# Side-chain swaps in a nanobody against thioredoxin

Our target is thioredoxin from Betaproteobacteria: MAIGYKTMPPQPPDYGSGPAVLEFGVDWCSHCRGAQESIGQVLGGVAGLAHYRIEDGPGRPLGRAFKIKRWPTLVFLHDGREVERLVRPVGVEPIREALDKALHPPAADDKAAAAL

Our starting nanobody, numbered sequentially along its chain, is: QVQLQESGGGLVQAGGSLRLSCAASGSISDFKYVGWYRQAPGKEREQVAGIAIIGATRYADSVKGRFTISRDNDTVYLQMNSLKPEDTAVYYCAASDDDGSYSPDEMAYWGQGTQVTVSS

Every structure and every effect on binding here is a computed prediction, with nothing measured.

## Methionine in place of Arg58

We begin in the binder's CDR2 loop with methionine in place of Arg58, and this variant ranks far better than the starting design. The arginine lies against target Glu55 and Pro58 and forms a salt bridge with Glu55, but it also sits near the like charge of target Arg60.

Methionine gives up the salt bridge and settles against target Trp28, Pro58 and Trp71, while binder Ala60 comes to touch Pro58 too. A flexible, nonpolar chain probably suits those rings better, and relief from charge repulsion may contribute. We carry Met58 forward.

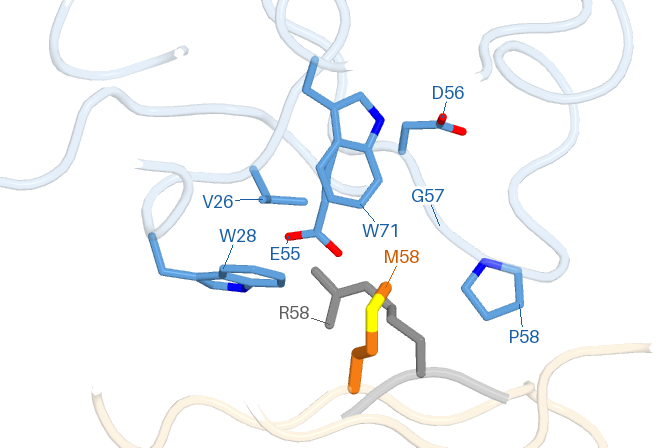
Methionine (orange) in place of Arg58 (gray), with target residues in blue, including Trp28, Glu55, Pro58 and Trp71. Only one of the repeated predictions is pictured each time, with dashes for its possible hydrogen bonds; the text counts only contacts that most of the models share.

## Leucine in place of Ile54

Staying in CDR2, leucine in place of Ile54 ranks about level with the best design so far. Isoleucine rests on target Trp28, whereas leucine, which branches one carbon farther out, finds no lasting contact. That particular touch seems to contribute little, and we keep Ile54.

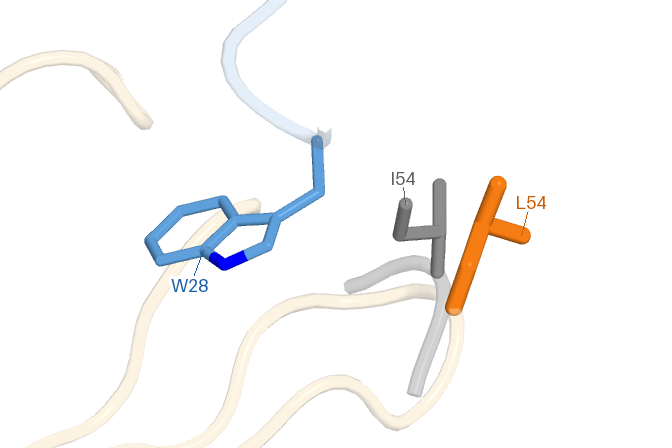
Leucine in place of Ile54, shown with target Trp28.

## Aspartate in place of Glu106

Over in CDR3, aspartate in place of Glu106 leaves predicted affinity essentially unchanged. Glutamate both lies against target Arg70 and pairs with its charge. The shorter aspartate keeps the salt bridge and loses the packing, apparently at little cost. Glu106 stays.

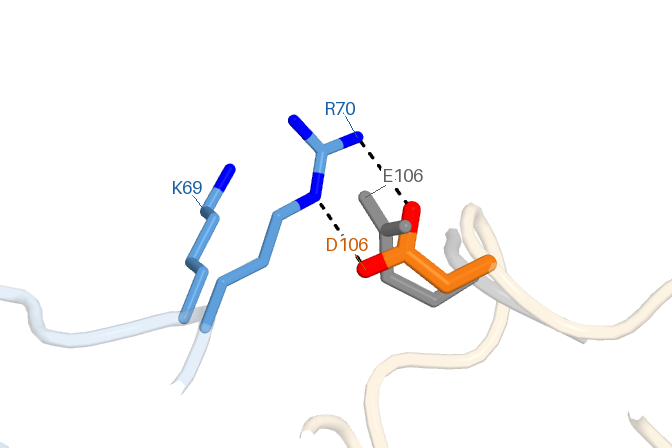
Aspartate in place of Glu106, with target Lys69 and Arg70.

## Proline in place of Ser101

With proline in place of Ser101, also in CDR3, the nanobody is predicted to bind far more weakly. Serine hydrogen-bonds to the backbone of target Lys69. The proline variant has no reliable placement on the target, so we have to reason from chemistry: proline cannot donate a hydrogen bond, and its ring restricts the backbone. Either could unsettle this stretch of the loop. We keep the serine.

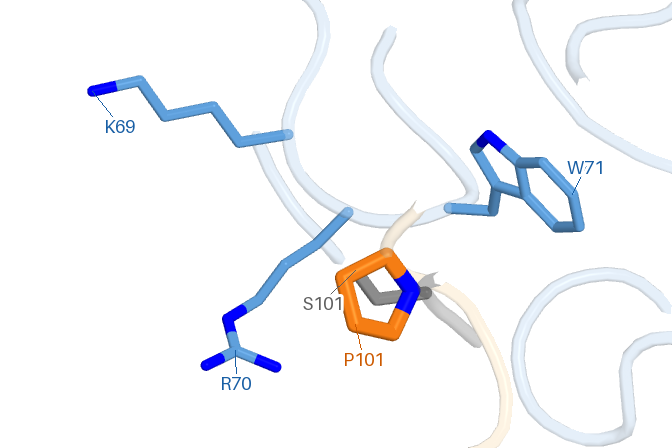
Proline in place of Ser101, with target Lys69, Arg70 and Trp71.

## Leucine in place of Asp99

Leucine in place of Asp99 scores far below the best design so far. This CDR3 aspartate nestles against target Cys29 and Ser30, hydrogen-bonding to both the backbone and the side chain of Ser30. Leucine has a similar branched outline, but its side chain cannot make those bonds. That may be why the prediction no longer settles on a convincing complex. Asp99 remains.

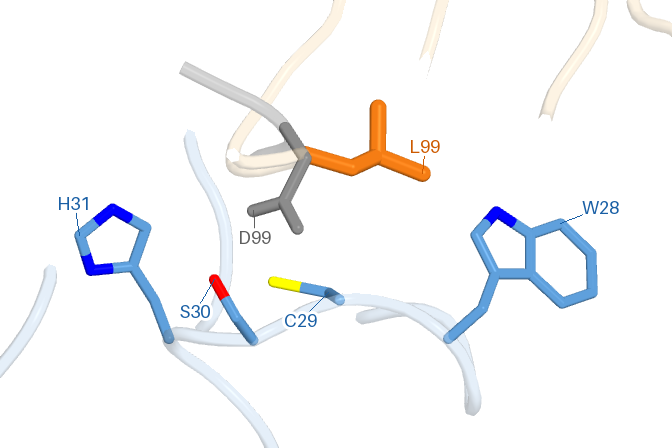
Leucine in place of Asp99, with target Trp28, Cys29, Ser30 and His31.

## Glutamate in place of Tyr33

Now to CDR1, where glutamate in place of Tyr33 makes predicted affinity fall steeply. In the best design so far, the tyrosine leans on target Trp28. With glutamate, the binding arrangement becomes uncertain. A carboxylate is presumably a poor substitute for an aromatic ring beside that largely nonpolar indole, and we leave the swap behind.

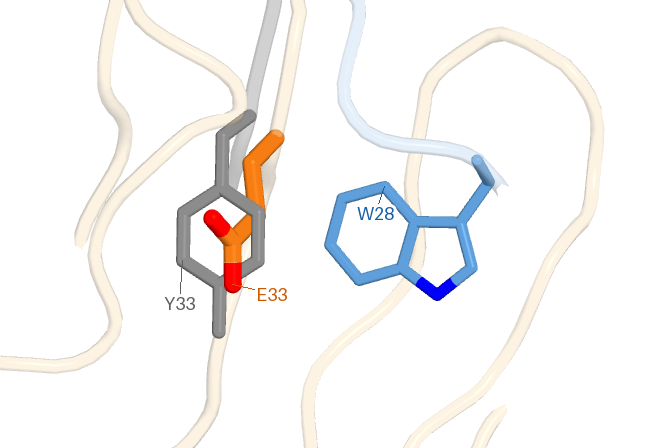
Glutamate in place of Tyr33, shown with target Trp28.

## Serine in place of Gly100

Back in CDR3, serine in place of Gly100 ranks far worse. Glycine works through its backbone, hydrogen-bonding to the backbone of target Trp71 and to target Arg88. Serine preserves those bonds, touches target Cys29 and His31, and adds hydrogen bonds to the backbone of target Ser30 and His31. Meanwhile, binder Asp98 loses its bond to His31.

Notice that added contacts need not make a better design. They do not readily explain so large a drop, though crowding or backbone strain is plausible. We keep glycine.

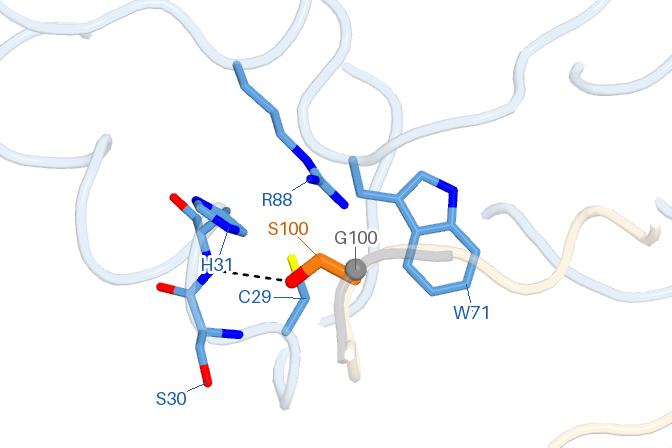
Serine in place of Gly100, with target Cys29, Ser30, His31, Trp71 and Arg88.

## Isoleucine in place of Asp99

The variant with isoleucine in place of Asp99 is expected to be a much weaker binder. As with leucine, no trustworthy complex emerges, and the side chain has nothing to replace aspartate's hydrogen bonds to target Ser30. Two differently branched hydrocarbons fare alike, which points toward the missing polar group as the cause. Aspartate stays.

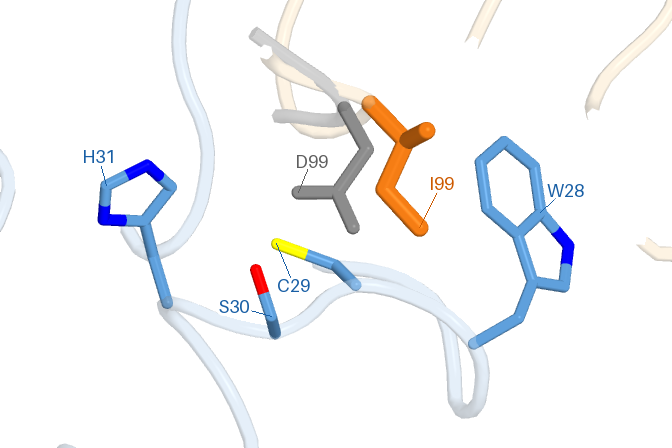
Isoleucine in place of Asp99, with target residues Trp28 through His31.

## Serine in place of Asp30

Serine in place of Asp30, in the binder's CDR1, scores about the same as the best design so far. Neither residue keeps up any contact with the target, so this charge seems to matter little to the interface. We do not take up the swap.

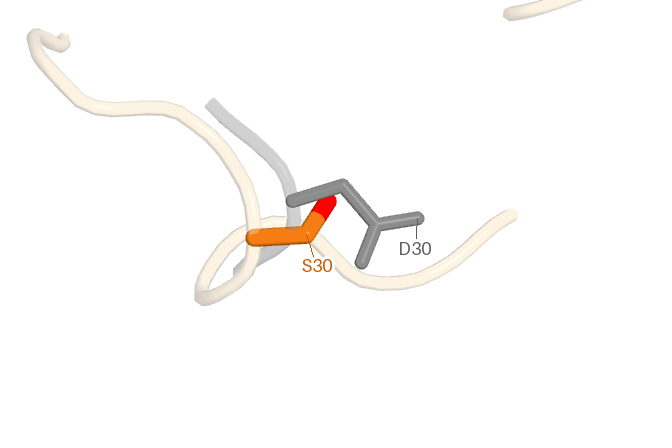
Serine in place of binder Asp30, with no target residue near enough to be drawn.

## Arginine in place of Gly100

Put arginine in place of Gly100, and predicted affinity falls sharply. The position of the nanobody is now too uncertain to tell us whether the backbone bonds to target Trp71 and Arg88 survive. Arginine would bring a positive charge near Arg88, but since even small, neutral serine fares badly, poor tolerance of a side chain is the simpler inference. Gly100 is retained.

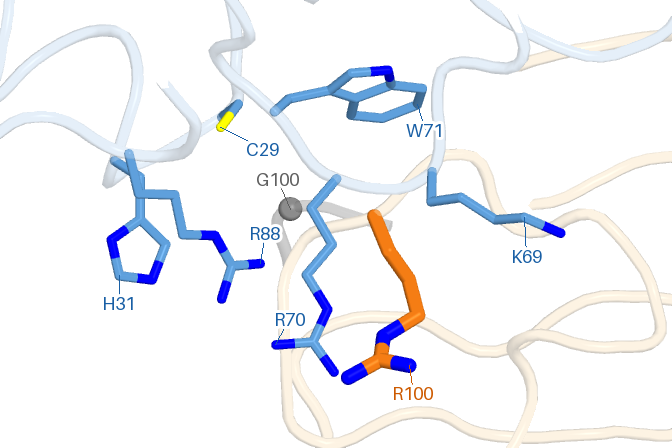
Arginine in place of Gly100, with target residues including His31, Arg70, Trp71 and Arg88.

## Proline in place of Asp105

Farther along CDR3, proline in place of Asp105 ranks far worse. Aspartate forms a salt bridge with target Lys69, while proline has no steady partner. The effects also spread: binder Tyr102 loses its hydrogen bond to the backbone of target Gly57, and both it and binder Ala60 come away from target Pro58. Proline may be reshaping the loop as well as removing a charge, and we cannot separate the two. We keep Asp105.

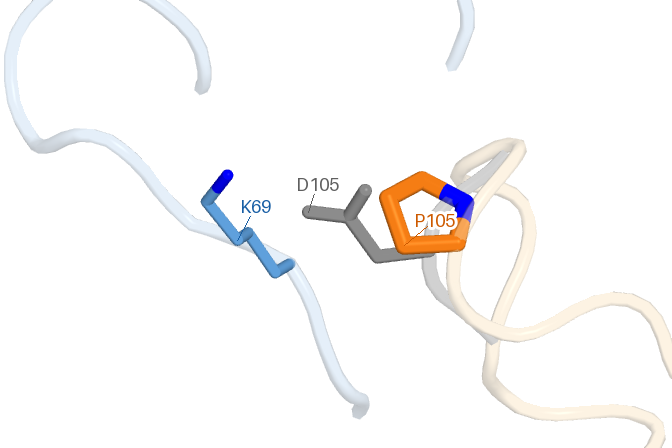
Proline in place of Asp105, shown with target Lys69.

## Tryptophan in place of Gly100

Tryptophan in place of Gly100 is predicted to bind much more weakly than the best design so far. The large ring presses against target His31, Arg70 and Arg88, and the backbone bond to target Trp71 holds. But Arg88 loses both its hydrogen bond to this position's backbone and its salt bridge with binder Asp98. The bulk appears to displace polar interactions without making up for them, so glycine stays.

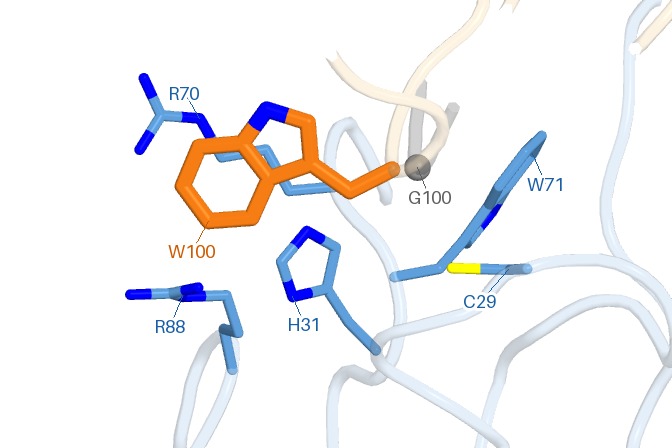
Tryptophan in place of Gly100, with target Cys29, His31, Arg70, Trp71 and Arg88.

## Tyrosine in place of Glu106

With tyrosine in place of Glu106, the ranking hardly moves. The salt bridge to target Arg70 disappears, the tyrosine lies along target Lys69 and Arg70, and binder Ala60 slips off target Pro58. Lysine and arginine have long stems that a ring can rest on, so packing may stand in for charge pairing here. We continue with Glu106.

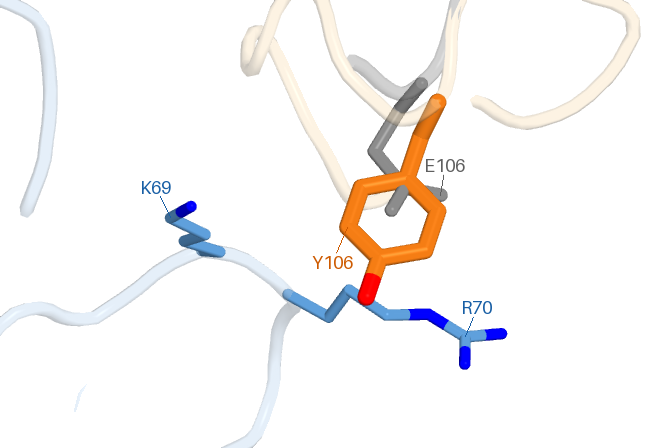
Tyrosine in place of Glu106, with target Lys69 and Arg70.

## Methionine in place of Gly100

Methionine in place of Gly100 scores far below the best design so far. Like tryptophan, it contacts target His31, Arg70 and Arg88, keeping the backbone bond to target Trp71 but losing the one to Arg88. Binder Asp98 again loses its salt bridge, and binder Glu106 no longer packs against Arg70.

Small, charged, aromatic and flexible side chains have all fared poorly, suggesting that this spot needs glycine's size or backbone freedom. We leave it as glycine.

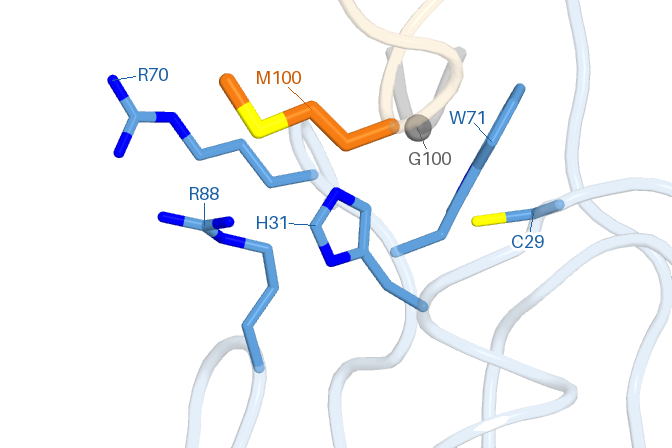
Methionine in place of Gly100, with target Cys29, His31, Arg70, Trp71 and Arg88.

## Valine in place of Met58

Returning to CDR2, valine in place of Met58 ranks worse. Methionine spans target Trp28, Pro58 and Trp71, whereas valine reaches only Pro58. Binder Tyr102 picks up packing against target Arg64, evidently not enough to compensate. Being nonpolar therefore seems to be only part of the job, with reach to the tryptophans mattering too. Met58 stays.

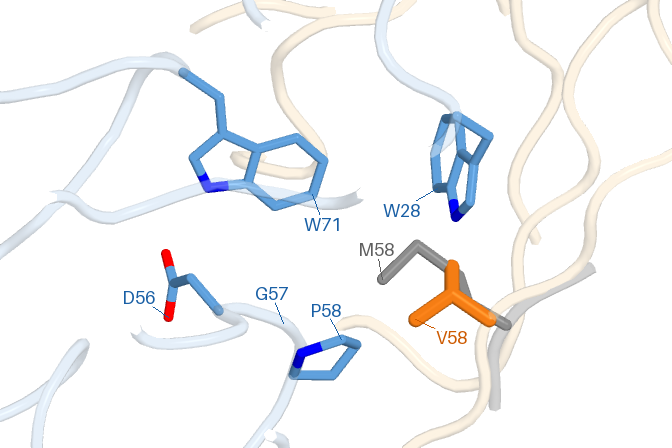
Valine in place of Met58, with target residues including Trp28, Pro58 and Trp71.

## Phenylalanine in place of Ser103

With phenylalanine in place of Ser103, in CDR3, the nanobody is predicted to bind more tightly. Serine only grazes target Lys69, while the phenyl ring packs against it. Binder Glu106 now contacts that lysine as well, although binder Ala60 loses touch with target Pro58. The likely benefit is better cover for the lysine's hydrocarbon stem. Phe103 joins Met58 in the best design so far.

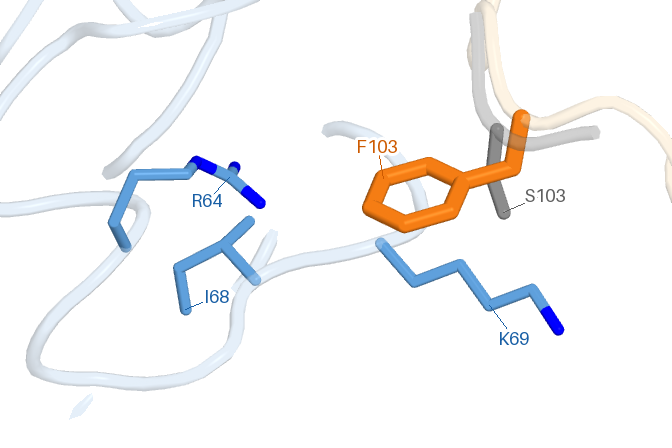
Phenylalanine in place of Ser103, with target Arg64, Ile68 and Lys69.

## Phenylalanine in place of Tyr59

Phenylalanine in place of Tyr59, in CDR2, ranks on a par with that updated design. The tyrosine just brushes target Pro58, and phenylalanine makes no persistent contact. A salt bridge appears between binder Asp61 and target Arg60, yet brings no apparent net gain. We keep Tyr59.

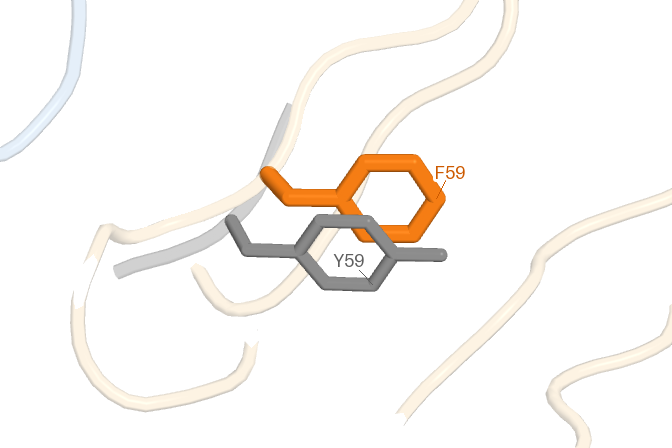
Phenylalanine in place of Tyr59, with no target residue close enough to appear.

## Phenylalanine in place of Tyr33

Predicted affinity holds steady with phenylalanine in place of Tyr33. Both rings sit against target Trp28. Set that beside the large loss with glutamate, and we can infer that the ring is the useful part of this CDR1 residue, while the hydroxyl is dispensable. Tyr33 remains.

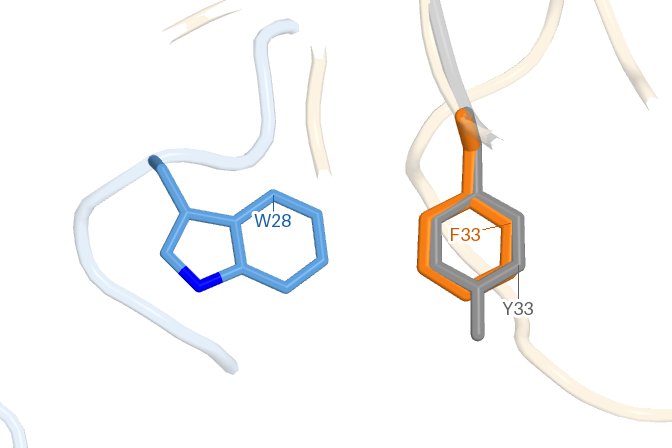
Phenylalanine in place of Tyr33, shown with target Trp28.

## Serine in place of Asp98

Serine in place of Asp98, in CDR3, scores above the best design so far. Aspartate hydrogen-bonds to target His31 and forms a salt bridge with target Arg88, and serine holds both partners through hydrogen bonds. The contacts alone do not say why this is preferred. Perhaps a small, neutral group fits more easily, or costs less to take out of water. We carry Ser98 forward.

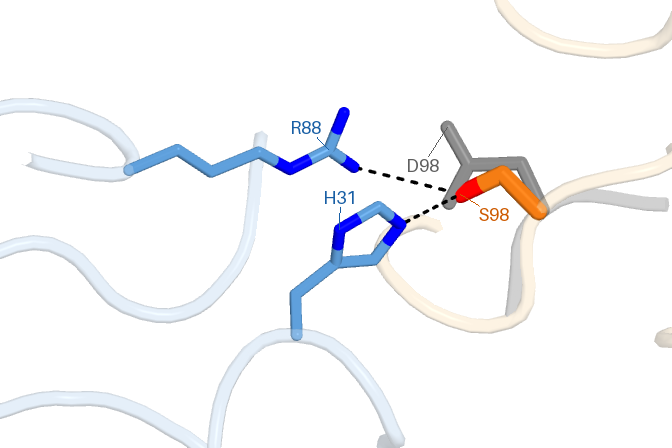
Serine in place of Asp98, with target His31 and Arg88.

## Met58, Ser98 and Phe103 together

The best design overall has methionine in place of Arg58, serine in place of Asp98 and phenylalanine in place of Ser103. It ranks far better than the starting nanobody, and its interface is predicted with confidence.

Here is its sequence: QVQLQESGGGLVQAGGSLRLSCAASGSISDFKYVGWYRQAPGKEREQVAGIAIIGATMYADSVKGRFTISRDNDTVYLQMNSLKPEDTAVYYCAASDSDGSYFPDEMAYWGQGTQVTVSS

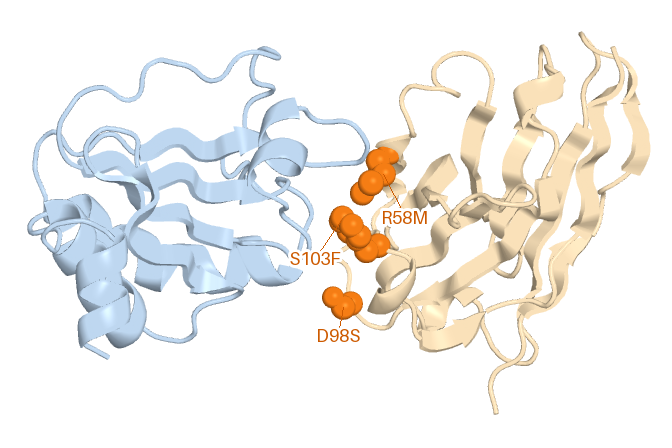
The whole final complex, with the target in pale blue, the binder in pale orange, and the Met58, Ser98 and Phe103 side chains as orange spheres.

## What this target wants from a binder

So what should you take away? Around target Trp28, Pro58 and Trp71, the predictions favor nonpolar side chains with enough reach. Methionine at binder position 58 gives the largest gain, ranking above both charged arginine and short valine. At position 33, they favor an aromatic ring, either tyrosine or phenylalanine.

In CDR3, they favor a close polar fit: serine at 98 for target His31 and Arg88, aspartate at 99 for target Ser30, glycine at 100 for backbone pairing with target Trp71, and serine at 101 for the backbone of target Lys69. Binder Tyr102 contacts target Gly57, Pro58, Arg64 and Trp71, though no variant tests it directly. Around target Lys69, the favored arrangement combines a ring at binder position 103 with aspartate at 105. Binder positions 30, 54, 59 and 106 tolerate the swaps tried.

The predictions argue against giving position 100 a side chain, putting a branched hydrocarbon at 99 or an acid at 33, and introducing proline at 101 or 105. And whenever a swap adds contacts, look at what its neighbors lose.